# Redesigning a minibinder against ADP-ribose pyrophosphatase

The target was ADP-ribose pyrophosphatase from a Verrucomicrobiota bacterium.

Target sequence: MGKKTKKLPDYELAGIETIARGVCILEGKLLLCRAKGGKTTYLPGGHIEFGETGREALCREIKEELGLEAKTGAFLGVVENAFLQKGKPHAEINLVYELFLDEKEARTATAQEDWIEFEWCPLAELGQAHVLPSVFEVLAENPHAHFEV

Starting binder sequence: SAAERLAAKIEELAEELGAEAEVKVEGNKVYATVYIEEEKQIKFLRKLARFINKLAKEGANVRLEAVIIAPSGKRFEVKAYPSGSLHVKIKR

Folding the sequences together gives this model.
Amino acid sequence: MGKKTKKLPDYELAGIETIARGVCILEGKLLLCRAKGGKTTYLPGGHIEFGETGREALCREIKEELGLEAKTGAFLGVVENAFLQKGKPHAEINLVYELFLDEKEARTATAQEDWIEFEWCPLAELGQAHVLPSVFEVLAENPHAHFEV
Amino acid sequence: SAAERLAAKIEELAEELGAEAEVKVEGNKVYATVYIEEEKQIKFLRKLARFINKLAKEGANVRLEAVIIAPSGKRFEVKAYPSGSLHVKIKR
Repeated sequence: MGKKTKKLPDYELAGIETIARGVCILEGKLLLCRAKGGKTTYLPGGHIEFGETGREALCREIKEELGLEAKTGAFLGVVENAFLQKGKPHAEINLVYELFLDEKEARTATAQEDWIEFEWCPLAELGQAHVLPSVFEVLAENPHAHFEV
Repeated sequence: SAAERLAAKIEELAEELGAEAEVKVEGNKVYATVYIEEEKQIKFLRKLARFINKLAKEGANVRLEAVIIAPSGKRFEVKAYPSGSLHVKIKR
């Protein structure tokens, strides 16, 4: 395979991403994040690195992004998600956990990186928060689900 | 029975959300097809899953096979187990 050929479709070259996500609810509001300037929201978390469990990755990402010590609770489920974004394929396996933050620290926490914003969305208003994938809205209140999106 | 309670809840949610439901009970298993607007599919599933979780916490032995389908053809194929666990496939 050493010859110059036409570019293969991105989905044939992409790996499968493993991601840990957290559901943190305080006073009836779900913690969501958004890239600055973006309209869509998602559960906080990030890629699981070699040598980490999903729970360890989640806590590490929260420390990096919010500066907070976090604890995990129950495993809520898995979201398999494959989609095209700007013509590029993405494939994710999302492991979703309950996420606990200290209430006082969470109230005053600010994003530690300038590309991301955090917001607290009332559960009754999740339908207006443009959550992607939208099945995260279901996992916010339910144990043990497997979604193939 | 828990199956009859789940069937009744599905019909209640359908009425609440302006949907139509076809529901059948066979033993401890409920079969349902729910015809609903696309923008209401997640809300329906959230409420349904909440009730299934309630039944599981009560120790109910009930199973569900449901399809939640919009006029566009987008559908959620839902299986639920006595544990309260869900398996959901989304097809477009």

All structures and changes in binding described here were computed, not measured.

## 1. R46Y

In the binder's second helix, R46 formed a salt bridge with target E141, hydrogen-bonded to the L123 backbone and lay against L126, E137 and V138. The R46Y variant was predicted to perform far worse than the starting binder, which remained the working design. The candidate could not be placed reliably, perhaps because tyrosine lacks arginine's charge and flexibility.

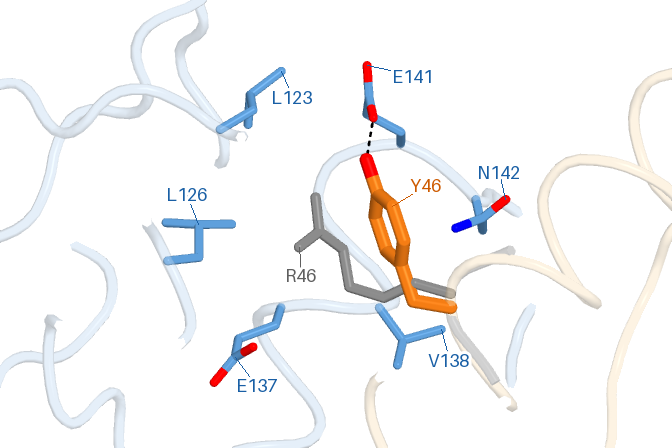
R46Y, with the old side chain gray, the new one orange and target residues, including L123 and E141, blue. Throughout, dashed lines are the polar contacts of just the one model drawn; the text follows the consensus of the predictions, so the two can differ.

## 2. S85F

S85, on the binder's fifth strand, only grazed target H144. Carrying S85F, the binder was greatly improved in predicted binding and became the working design. The ring rested against target H144 and A145, probably covering surface that serine was too small to reach. Elsewhere, binder R46 gained a hydrogen bond to the target's E137 backbone, while binder A49 lost its packing against target N142.

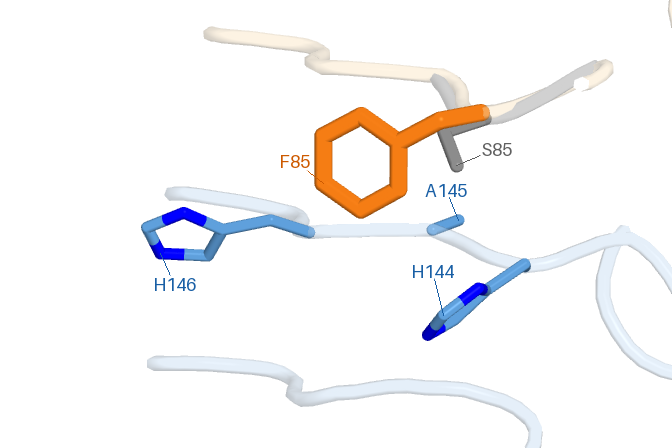
S85F beside target H144, A145 and H146.

## 3. N53K and H87W

Binder N53 brushed target E141 and N142, while binder H87 touched target H146 and hydrogen-bonded to E148. Following both substitutions, the modelled binder bound more strongly, and the pair was kept. K53 hydrogen-bonded to the target's N142 backbone, and W87 added packing against E148. Binder R46 traded its new E137 bond for contact with target E141. Either lysine's reach or tryptophan's broader ring could have helped.

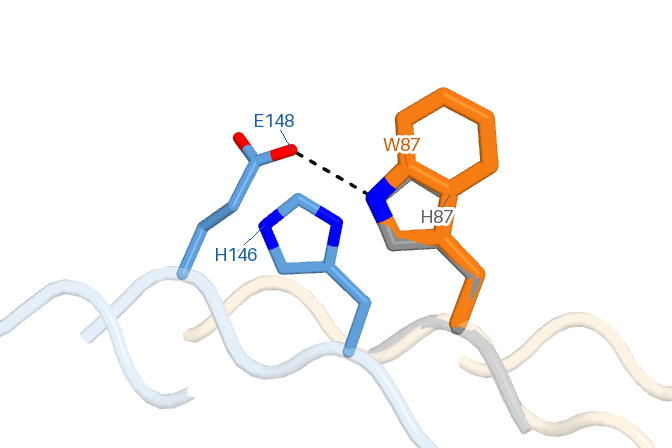
H87W beside target H146 and E148.

## 4. I42V and R46L

Binder I42 nestled among target S134, V135, E137 and V138, while R46 held target L123 and E141. Once I42V and R46L were introduced, the computed interaction weakened sharply, and both were dropped. V42 scarcely reached its patch. L46 touched target V138 and E141 without arginine's polar bonds, and binder K53 lost its hydrogen bond. Either shortened side chain might have been responsible.

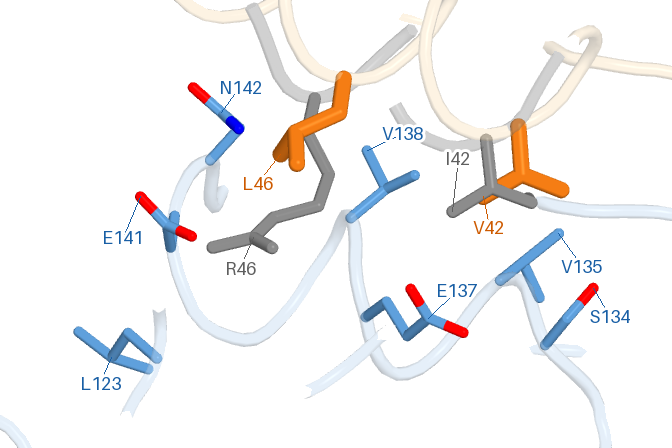
I42V and R46L with target residues including L123, S134, V138 and E141.

## 5. L45Q

Binder L45 sat against target V138. L45Q was expected to lower affinity greatly and was not kept. Glutamine still touched V138, so the contacts alone did not explain the loss. Burying a polar amide against a hydrophobic valine may have been costly.

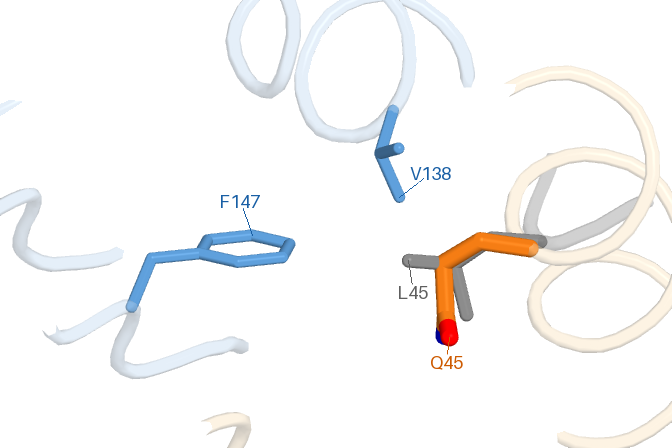
L45Q beside target V138 and F147.

## 6. K89T

K89, on the binder's fifth strand, lay alongside target E148. In the model, K89T left the binder much worse at binding, so lysine stayed. Threonine hydrogen-bonded to E148, but binder R46, K53 and F85 lost contacts with target E141, N142 and H146, respectively. The new bond apparently could not replace a positive charge near the glutamate.

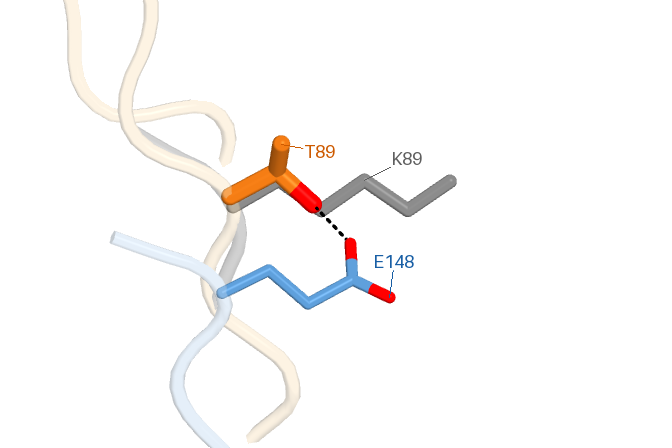
K89T beside target E148.

## 7. A49F and L86A

The binder's helical A49 skimmed target V138, while its strand residue L86 touched target A145 and made backbone hydrogen bonds with H144 and H146. This candidate was predicted to perform far worse than the working design and was set aside. F49 reached target V138, N142 and F147, and A86 kept the backbone bonds but lost A145. Crowding by the ring or loss of leucine's packing could have been the cause.

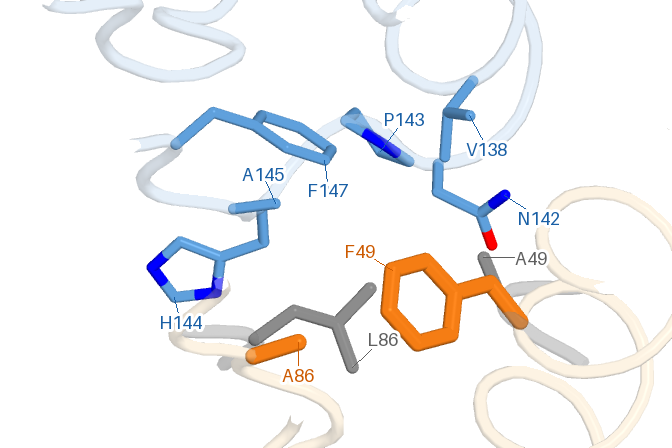
A49F and L86A with target residues including V138, N142, A145 and F147.

## 8. R50N

R50, in the binder's second helix, formed a salt bridge with target E141. Carrying R50N, the binder was severely impaired in predicted binding, so arginine stayed. Asparagine hydrogen-bonded to target N142, but the salt bridge disappeared, as did binder K53's bond to N142. Charge pairing seemed to matter more here than added neutral hydrogen bonds.

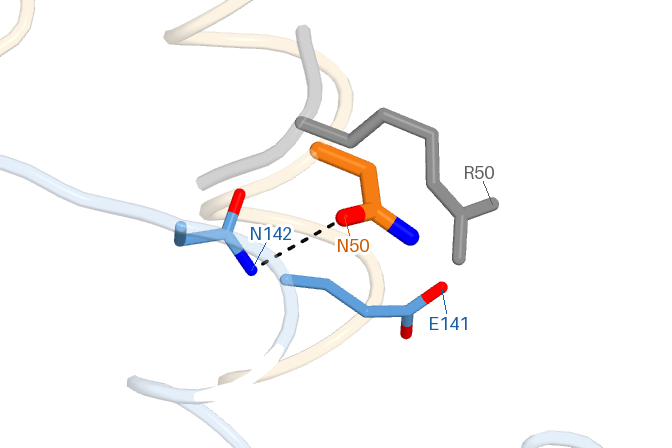
R50N beside target E141 and N142.

## 9. E20S, Y35F, A80M and K89R

Binder strand residues E20, Y35 and A80 had no stable target contacts, whereas K89 touched target E148. Following these substitutions, the modelled binder bound about as strongly as before, and none was adopted. R89 formed a salt bridge with E148, while the others stayed out of contact. Arginine seemed an acceptable stand-in for lysine, although opposing effects could have cancelled.

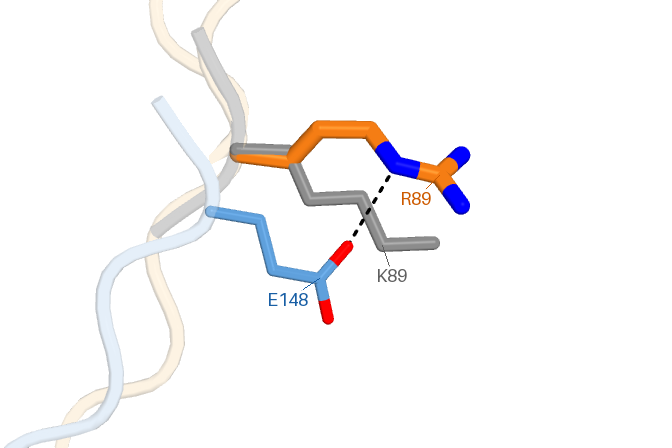
K89R beside target E148.

## 10. I42L and V88L

Binder I42 fitted against the target helix around V135, while binder V88 touched target F147 and shared backbone hydrogen bonds with H146 and E148. Once both became leucine, the computed interaction weakened greatly, and the candidate was discarded. No dependable binding arrangement emerged. Both substitutions preserved hydrophobicity, suggesting that shape, perhaps branching near the backbone, mattered at one or both sites.

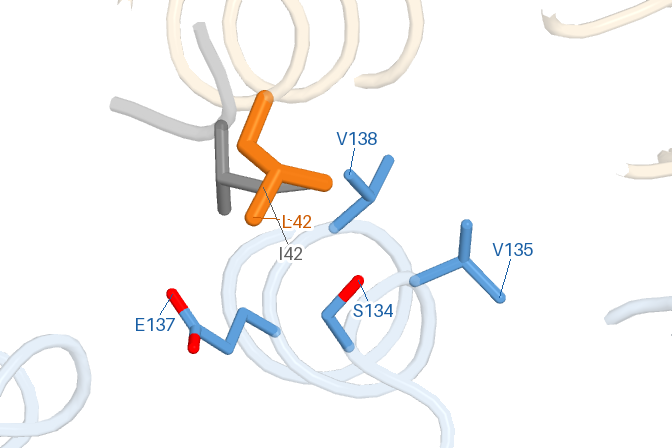
I42L beside target S134, V135, E137 and V138.

## 11. I42Y, K53M, F85W and L86N

Binder I42 met the target helix, K53 bonded to target N142, and F85 and L86 lined target H144 to H146. Together, the substitutions were expected to lower affinity steeply, and none was kept. The binder's placement was too uncertain to assign contacts. Bulkier rings, a lost lysine bond or a polar replacement for leucine could each have contributed.

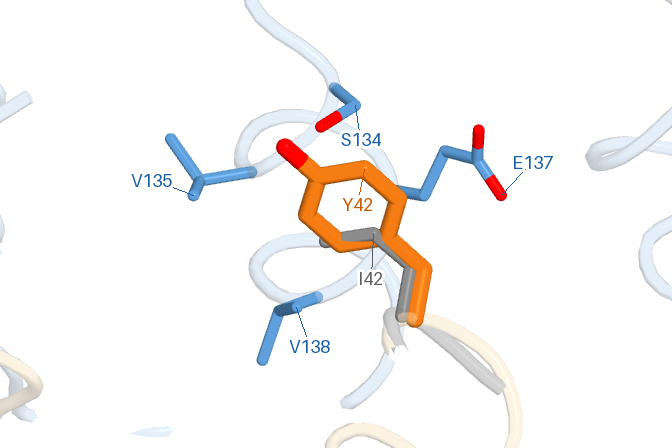
I42Y, with the variant overlaid on the earlier design's pose, beside target S134, V135, E137 and V138.

## 12. A49S, R63K, I68L and W87H

Binder A49 lightly touched target V138, R63 and I68 on the binder's third strand made no lasting target contact, and W87 covered target H146 and E148. In the model, these substitutions left the binder better at binding, and all entered the working design. S49 grazed target V138 and E141, while K63 and L68 stayed off the interface. The restored H87 retained the H146 contact and E148 hydrogen bond. The contacts did not explain the gain, though tryptophan was evidently dispensable.

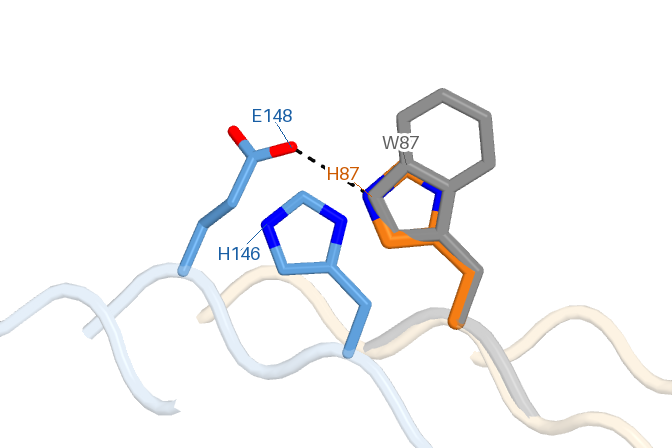
W87H beside target H146 and E148.

## 13. K89E

Binder K89 still rested against target E148. The K89E variant was predicted to perform far worse than the working design and was rejected. Glutamate maintained the contact but brought like charges together, making repulsion a likely cause.

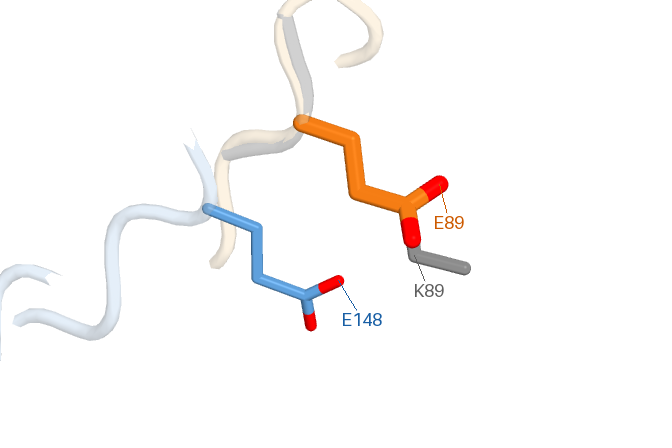
K89E beside target E148.

## 14. K89L

This candidate replaced the same lysine, next to target E148, with leucine. Carrying K89L, the binder was greatly impaired in predicted binding, and lysine again stayed. The binder shifted, bringing L89 against target E80. Despite some new contacts, F85 lost target H144 and A145, and K53 lost its bond to N142. Positive charge at position 89 may have helped to align the strand.

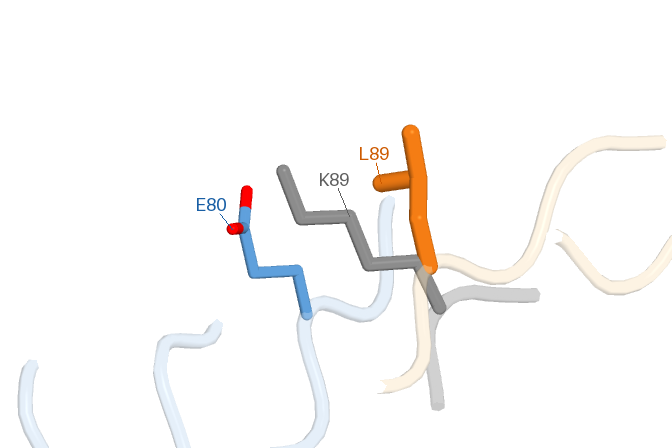
K89L beside target E80, with the old binder overlaid on the new pose.

## 15. F76I, H87T, K89R and I90V

Binder F76 brushed target V135, H87 met target H146 and E148, and K89 touched E148. Binder I90 paired with the E148 backbone and lay against target V149. Following the substitutions, the modelled binder bound more weakly, and none was retained. R89 gained a salt bridge to E148 and V90 preserved isoleucine's contacts, but I76 lost touch and T87 hardly reached H146. Binder I42 and F85 also lost some packing. Smaller side chains plausibly cost more than the salt bridge returned.

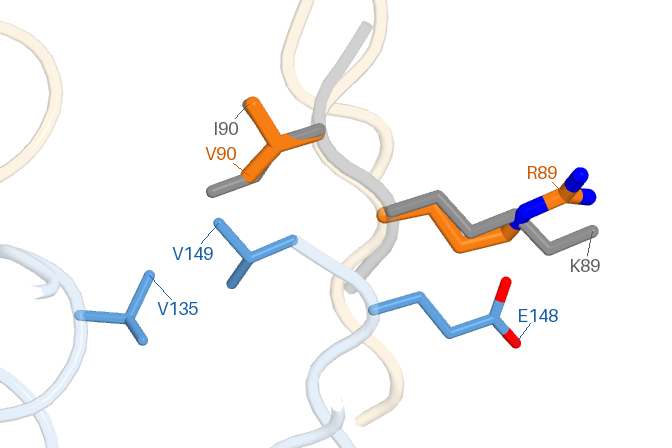
I90V and K89R with target V135, E148 and V149.

## 16. R46K, R50Y, G84A and K89M

Binder R46 and R50 both formed salt bridges with target E141, G84 skimmed target H144, and K89 touched target E148. Once these substitutions were introduced, the computed interaction weakened drastically, and the working design stood. The modelled complex was too uncertain to interpret, though losing positive charge at positions 50 and 89 was a plausible cause.

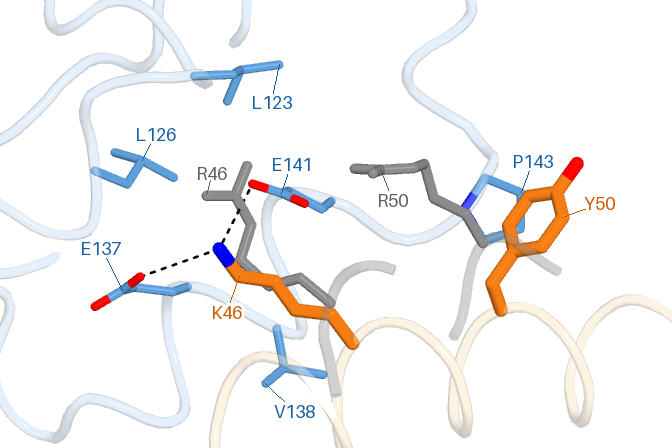
R46K and R50Y with target residues including L123, E137 and E141.

## The resulting design and its interface

Candidate 12 was the best overall, with a confidently modelled interface and far better predicted binding than the start. It carried A49S, N53K, R63K, I68L and S85F.

Final binder sequence: SAAERLAAKIEELAEELGAEAEVKVEGNKVYATVYIEEEKQIKFLRKLSRFIKKLAKEGANVKLEAVLIAPSGKRFEVKAYPSGFLHVKIKR

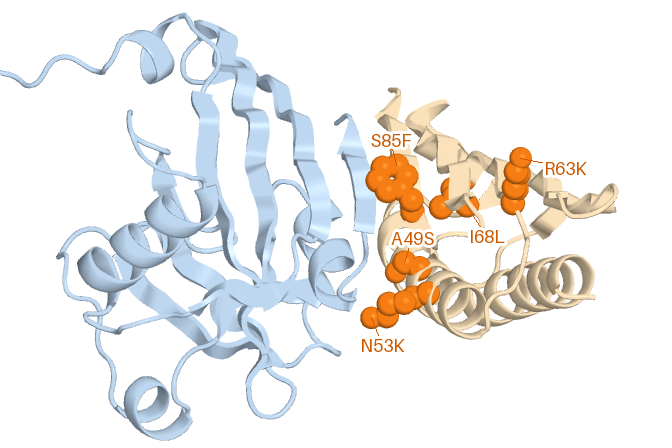
The final complex, with the target pale blue, the binder pale orange and side chains that differ from the start as orange spheres.

The predictions favored a binder that gripped this target with both a helix and a strand. On the helix, hydrophobic I42 and L45 covered the patch around target V138, positive R46 and R50 paired with target E141, and K53 reached the target backbone at E141 and N142.

On the strand, L86, V88 and I90 formed backbone hydrogen bonds along target H144 to E148 while their hydrophobic side chains met A145, F147 and V149. The predictions also favored an aromatic F85, the only gain traced to a single substitution, a hydrogen-bonding ring at binder position 87, and a positive residue at 89 beside target E148.

They argued against removing the positive charges at binder positions 46, 50 and 89 or making position 45 polar. Reshaping I42, L86 or V88 and enlarging position 49 also looked risky, although these were tested only in combinations. Extra hydrogen bonds did not rescue predicted binding when a complementary charge was lost.